# Side-chain swaps in a minibinder against a MarR family regulator

The target was a DNA-binding transcriptional regulator of the MarR family, from Actinomycetota.

Target sequence: MEETQEDRGTRWLDDQEQENWHAFAYLLSQLPAALEAQMQRDAGFGHFEYLVLSALSGAPGGTLRMSEVAHYTGSTLSRLSNLVSRLEKRGWVTRRPDPDDGRYTLASLTGDGRRATAAAAPAHVAEVRRLVLDPLTRAQQRQLGAAAQRILTALQAPCPPAVTHRAAPPCPPPSAERGADPA

Starting minibinder, 68 residues: MEELRRRMKRRARRSAKNRRQEEIADKLVDEWLEENAEFTEEELEGMAEFFYMLLEPAIKRYERRHRR

In silico complex, binder last:
Amino acid sequence: MEETQEDRGTRWLDDQEQENWHAFAYLLSQLPAALEAQMQRDAGFGHFEYLVLSALSGAPGGTLRMSEVAHYTGSTLSRLSNLVSRLEKRGWVTRRPDPDDGRYTLASLTGDGRRATAAAAPAHVAEVRRLVLDPLTRAQQRQLGAAAQRILTALQAPCPPAVTHRAAPPCPPPSAERGADPA
Amino acid sequence: MEELRRRMKRRARRSAKNRRQEEIADKLVDEWLEENAEFTEEELEGMAEFFYMLLEPAIKRYERRHRR
């Protein structure tokens, strides 16, 4: 369906659109707080720390460029660098120049970091199931994933790897790697 | 552990576009389980989310390194 919009006034939400947007916007404010509370309660560290550790634990050799970690965790390099400094002090992550291209920095998960991640993962997955998946039918879960992917595309944000086996083509990795070295 | 490995391979193959990539996905599952061999199946199931999320770029990286 193709429509030309005239730029002569605000296209306000109708009643249903407003109801849906309010529900979604409220979810965006509440769900991160709930996941943060769960992580602090069950693991003693935050949800963003967990996302970074988990991204590294999923990578071959526990290693990614800092730009890749930022991409897959949906964070800025500045925010990521501050967090990784704290994880280094805890002995969970190390950083080193990429031997293939010294302009980039690799982050690697240590043995202690891998163990902290593994210990936290079951309770976190259980909470995701409890809060997000179990309230939904399988069809609703698929629709949620598809809708999220379309919204992410509209944001021009780094795309998560494909989480469904069907329609969405995977996003290419970001090409701008030179902004990835915060140290 | 053999049942977990089979389930992980079935899931990982969803990221593959052809038979060669399916074989790579299987190999990446085996390597990841070996890297994490000290952990229980419950822990591994909880950790696997990002493994699957990173799998497509990992398959492509593997292809580049083994094209020769």
């Amino acid at each position: 369906m193709e429509e030309t919009q005239e730029d002569r006034g605000t296209r306000w939400l109708d009643d249903q659109e407003q109801e849906n947007w309010h529900a979604f916007a409220y979810l965006l404010s509440q769900l991160p707080a709930a996941l943060e509370a769960q992580m602090q309660r069950d693991a003693g560290f935050g949800h963003f720390e967990y996302l970074v550790l988990s991204a590294l634990s999923g990578a071959p050799g526990g290693t990614l460029r800092m730009s890749e970690v930022a991409h897959y965790t949906g964070s800025t390099l500045s925010r990521l660098s501050n967090l990784v400094s704290r994880l280094e002090k805890r002995g969970w992550v190390t950083r080193r120049p990429d031997p293939d291209d010294g302009r980039y920095t690799l982050a690697s998960l240590t043995g202690d970091g891998r163990r902290a991640t593994a210990a936290a993962a079951p309770a976190h997955v259980a909470e995701v199931r409890r809060l997000v998946l179990d309230p939904l039918t399988r069809a609703q879960q698929r629709q949620l994933g598809a809708a999220a992917q379309r919204i992410l595309t509209a944001l021009q944000a780094p795309c998560p790897p494909a989480v469904t086996h069907r329609a969405a083509p995977p996003c290419p990795p970001p090409s701008a790697e030179r902004g990835a070295d915060p140290a | 552990m053999e049942e977990l490995r089979r389930r992980m391979k079935r899931r990982a193959r969803r990221s593959a576009k052809n038979r060669r990539q399916e074989e790579i996905a299987d190999k990446l599952v085996d390597e990841w389980l070996e890297e994490n061999a000290e952990f229980t199946e419950e822990e591994l199931e909880g950790m696997a989310e990002f493994f699957y999320m990173l799998l497509e770029p990992a398959i492509k990286r593997y292809e580049r390194r083994h094209r020769r």

All structures and outcomes here were computed rather than measured, with each effect on binding judged from a predicted complex and the rating of its interface.

## 1. F50G

The swap F50G, in the binder's third helix, ranked better than the starting design. The phenylalanine ring had rested against target residues L51, S54 and A55. Glycine gave up that packing and made a backbone hydrogen bond to target S54. New contacts also appeared further along the helix, where binder M53 reached target A55, binder L54 met target L64, and binder P57 settled against target Y72.

Removing an aromatic ring from an interface is often costly, but this one may have held the helix too far from the target. The variant became the reference, the best design so far and the basis for the next swap.

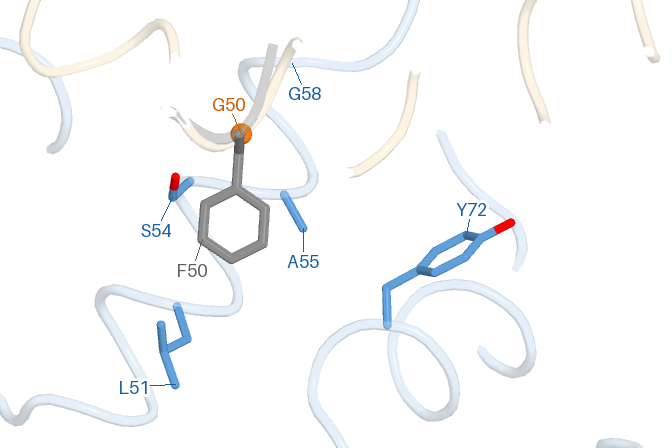
F50G with target L51, S54, A55, G58 and Y72, showing the old side chain in gray, the new residue in orange and the target's residues in blue. Only one of the repeated predictions is pictured each time, with dashes for its possible hydrogen bonds; the text goes by what most predictions agree on, which may be fewer bonds.

## 2. G46A

With G46A, one helical turn earlier, the design was expected to be a stronger binder than the reference. The glycine had only grazed target Y50, A121 and V125, whereas alanine sat against target A121 and P122. Its methyl group probably filled a small nonpolar gap, and alanine also favors a helix more than glycine does.

The hydrogen bond between binder G50 and target S54 disappeared, which suggested that this bond was not essential to a good fit. G46A was carried forward.

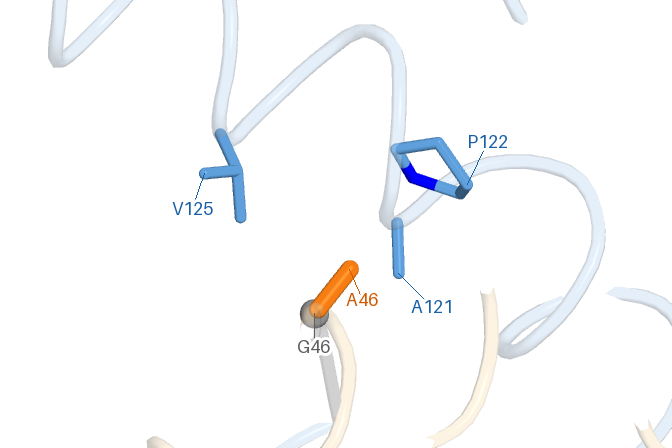
G46A beside target residues A121, P122 and V125.

## 3. L54V and E56G

This variant combined L54V and E56G in the third helix, and it ranked better. At binder position 54, valine touched target A55, G58, A59 and Y72, just as leucine had. Alanine and glycine leave the target's backbone close to the surface, so a shorter hydrophobic side chain may have been all this patch needed.

Binder position 56 had no lasting contact with the target as either glutamate or glycine. The unchanged contacts did not explain the gain, and neither swap could be credited separately. Both entered the reference.

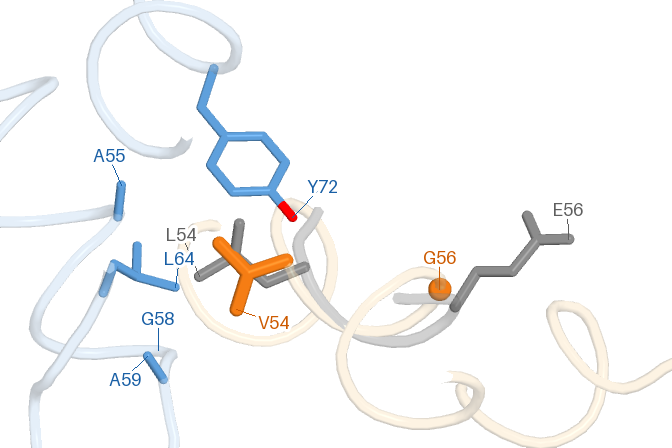
L54V and E56G, drawn with target A55, G58, A59, L64 and Y72.

## 4. M47Q and M53K

Swapping two third-helix methionines, M47Q and M53K, produced a variant that ranked far worse. In the reference, binder M47 lay against target A118, and binder M53 against target A55 and Y72. The variant could not be placed on the target with confidence, so its contacts were unknown.

Methionine is flexible and nonpolar, a good match for alanine methyl groups and a tyrosine ring. Glutamine's amide and lysine's charge are costly to take out of water without a polar partner, which offered a plausible reason for the drop. Either swap, or both, could have been responsible, and neither was kept.

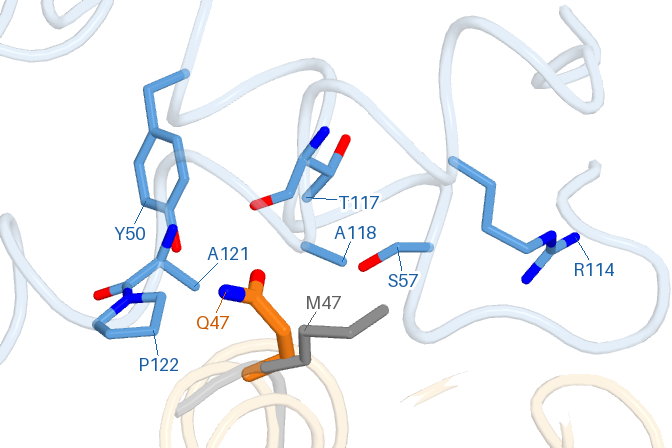
M47Q, with the variant laid onto the earlier design's pose, among target Y50, S57, R114, T117, A118, A121 and P122.

## 5. P57G and R67P

Together, P57G and R67P were expected to make a stronger binder. Binder P57, in the third helix, only brushed target Y72 by this stage, and glycine did the same. Position 67, in the binder's tail, had no steady partner on the target before or after.

The new contact lay elsewhere, in a salt bridge between binder R65 and target D100. Proline tends to bend a helix, so removing it may have let the helix end shift toward that aspartate, although the new proline in the tail could also have contributed. The pair was carried into the reference.

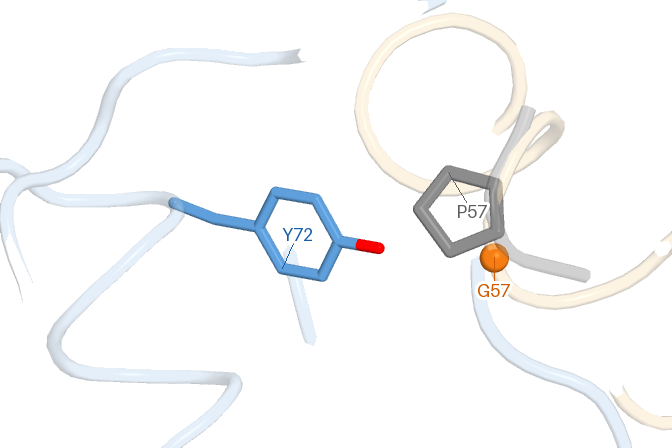
P57G shown with target Y72.

## 6. E49P

E49P left the ranking about the same. This position in the binder's third helix made no steady target contact with either side chain. A proline within a helix is usually a risk, because it lacks the backbone NH needed for helical hydrogen bonding, but no clear penalty appeared here. The reference kept E49.

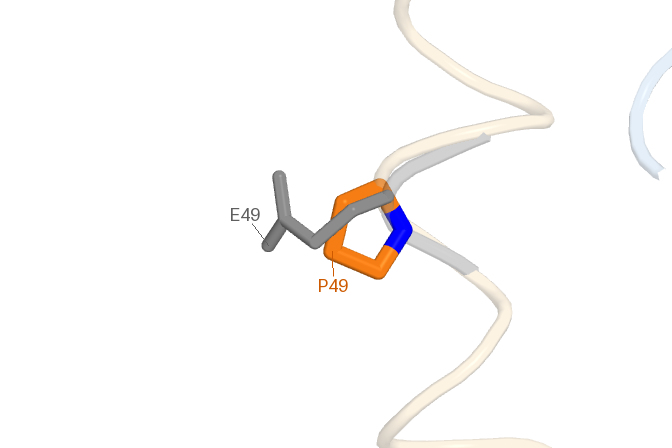
E49P, with no target residue close enough to be drawn.

## 7. E43T and K60E

A variant carrying E43T and K60E, both in the third helix, ranked worse than the reference. Threonine at binder position 43 still touched target A118, as glutamate had, but the neighboring binder residue E42 lost its contact with target P122. Binder position 60 did not engage the target with either charge. This comparison alone could not separate the two swaps, and both were dropped.

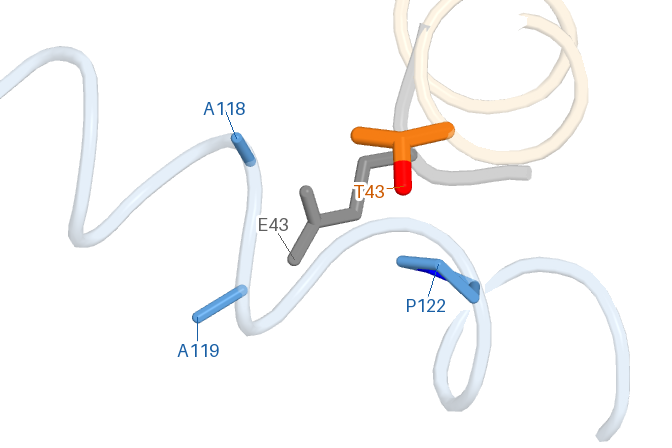
E43T beside target A118, A119 and P122.

## 8. E43T

On its own, E43T was expected to give a weaker binder. Once again the contact with target A118 survived while binder E42 came away from target P122, so K60E was not needed for either the poorer ranking or the lost contact.

Threonine branches right next to the backbone and is less comfortable within a helix than glutamate. It may have nudged the start of the third helix, with the cost showing up at the residue next door. E43 stayed in the reference.

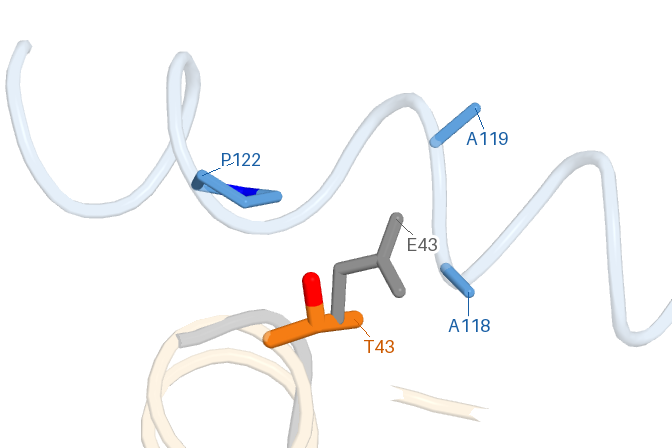
The E43T swap, with target residues A118, A119 and P122.

## 9. E63A

The E63A variant ranked about level with the reference. Neither glutamate nor alanine at this position, late in the binder's third helix, held a contact with the target. Both residues suit a helix, so the swap probably disturbed little. It was not adopted.

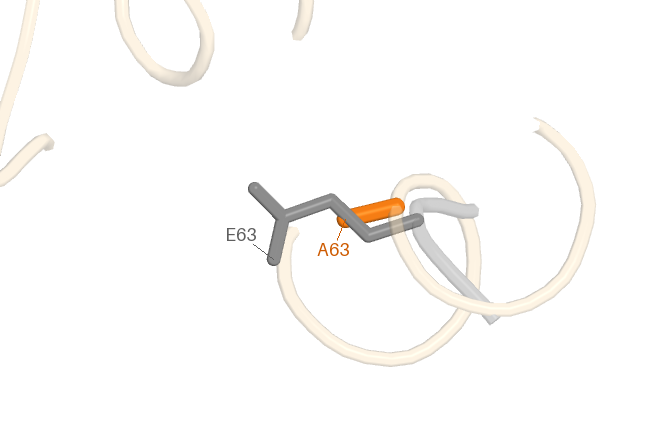
E63A, with no target residue near enough to appear.

## 10. R11Q and E43T

Pairing R11Q with E43T made no clear difference to the ranking. Position 11, in the binder's first helix, had no steady target contact as arginine or glutamine. Binder T43 stayed against target A118, and binder E42 again lost target P122.

That loss therefore did not always bring a worse ranking. R11Q may have offset the threonine's cost, but the contacts did not show how. The reference was unchanged.

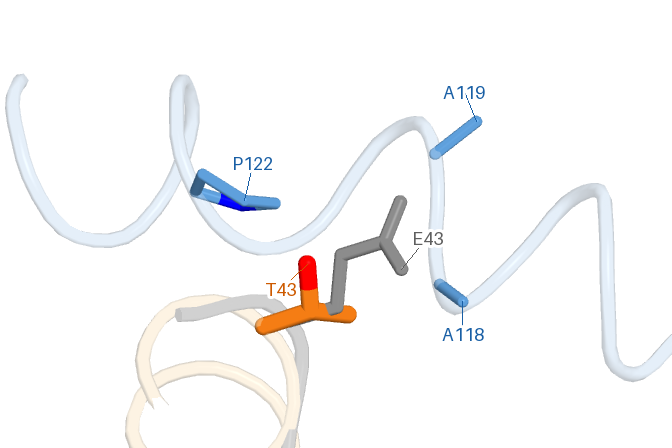
E43T in a close view with target A118, A119 and P122.

## 11. N18S and E43T

When N18S accompanied E43T, the design ranked worse. Binder position 18, in a loop after the first helix, made no lasting contact with the target in either form. Threonine kept the contact with target A118, while the one between binder E42 and target P122 was missing. The result resembled E43T alone, with no sign that the serine mattered. Neither swap was retained.

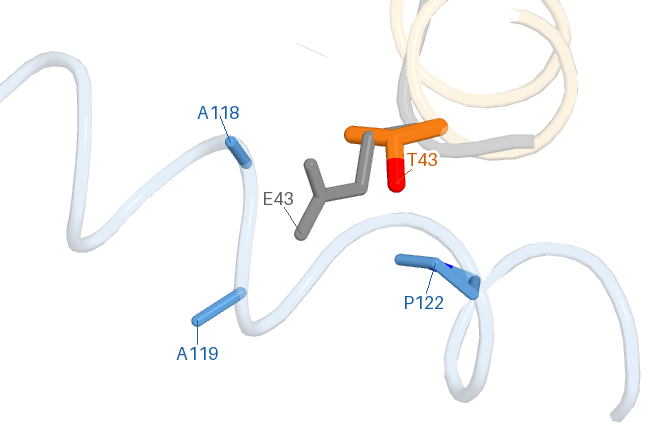
Target A118, A119 and P122 around the binder's E43T swap.

## 12. R11Q and N18S

The combination of R11Q and N18S was expected to bind about as well as the reference. Neither binder position engaged the target before or after, and both remained polar. With E43 in place, this pair offered no evidence that R11Q was a general improvement, and the reference stood.

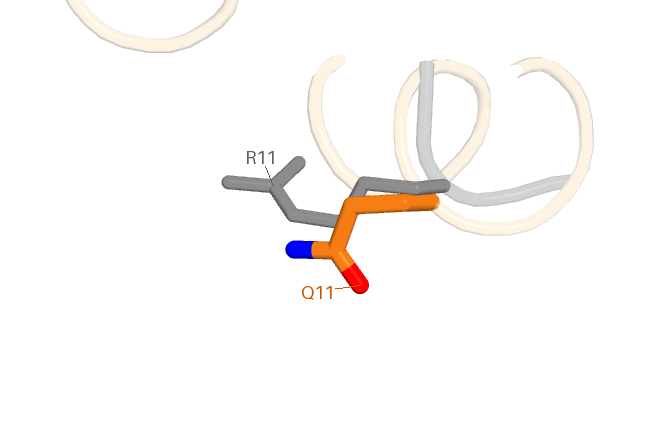
R11Q, with no target residue within drawing distance.

## 13. E43T and L55V

E43T together with L55V ranked worse. Although it sat next to binder V54 in the third helix, position 55 made no steady target contact as leucine or valine. Consecutive residues point about 100 degrees apart around a helix, so neighbors can have quite different roles.

Binder T43 still met target A118, and binder E42 once more lost target P122. The threonine could have accounted for the decline, leaving the effect of L55V unresolved. Both swaps were discarded.

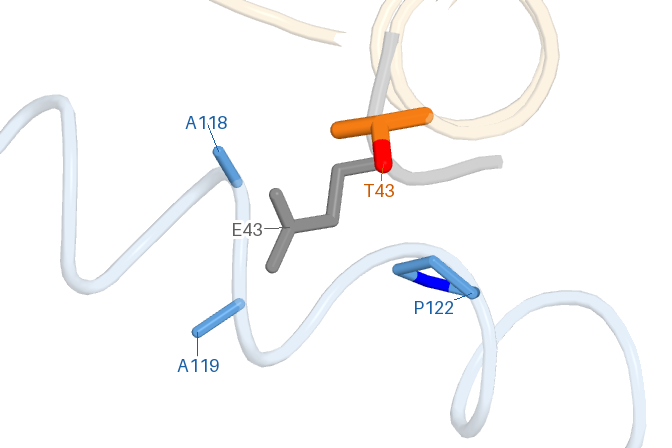
E43T drawn alongside target A118, A119 and P122.

## 14. V54F

With V54F, the design was expected to be a far weaker binder. Valine had nestled against target A55, G58, A59 and Y72, but with phenylalanine the prediction gave no reliable arrangement of the complex.

Leucine and valine had both fitted here, so size and shape were likelier problems than hydrophobicity. A large, rigid ring probably had no room between the binder's helix and this patch of the target. The reference kept V54.

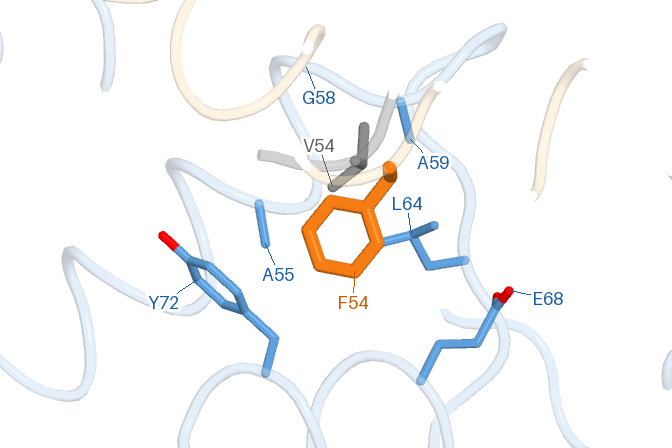
V54F with target A55, G58, A59, L64, E68 and Y72.

## 15. R14K and E43T

The variant with R14K and E43T ranked worse than the reference. R14K preserved a positive charge in the binder's first helix, where neither side chain held on to the target. Binder T43 remained against target A118, and binder E42 again parted from target P122. As this matched E43T alone, the threonine was the likelier cause. Neither swap was carried forward.

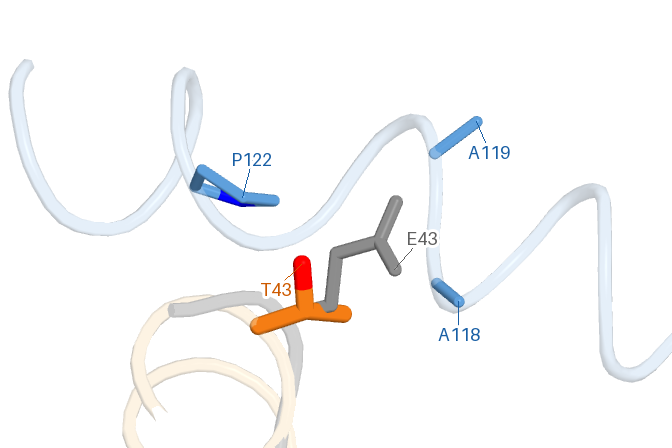
A close-up of E43T and target residues A118, A119 and P122.

## The final design

The best design overall was variant 5, which carried G46A, F50G, L54V, E56G, P57G and R67P. It ranked far better than the starting design, and its interface was predicted with confidence.

Final sequence: MEELRRRMKRRARRSAKNRRQEEIADKLVDEWLEENAEFTEEELEAMAEGFYMVLGGAIKRYERRHPR

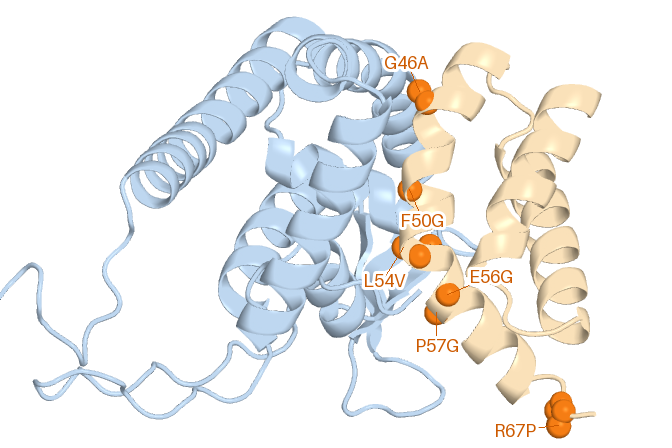
The whole final complex, with the target in pale blue, the binder in pale orange and the side chains that differ from the start as orange spheres.

## What this target wanted from a binder

The predictions favored a third helix with small or flexible nonpolar residues facing two alanine-containing patches of the target. At one patch, binder A46 fitted against target A121, P122 and V125, binder E43 and M47 met target A118, and binder E42 touched target P122. At the other, binder M53 and V54 shared target A55 and Y72, with the valine also covering target G58 and A59. Nearby, binder A58 rested on target P60. Single swaps supported glycine over phenylalanine at binder position 50, and alanine over glycine at 46.

Mostly polar contacts flanked this core. Binder W32 and E35 hydrogen-bonded to the backbone of target S57 and G61, respectively, and binder N36 to target R114, while binder F39 lay across target R114, R115 and A118. Salt bridges joined binder E38 to target R115, binder R61 to target E68, and binder R65 to target D100. These binder positions were never swapped, so the case for their hydrogen-bonding, aromatic and charged side chains rested on the modelled contacts alone.

The predictions disfavored phenylalanine at binder position 50 and especially at 54, the joint replacement of M47 and M53 with polar or charged residues, and, in nearly every setting, threonine at 43. Variants that changed only residues without target contacts made little difference. Overall, they favored a compact, largely nonpolar helical face, with complementary charges toward its ends.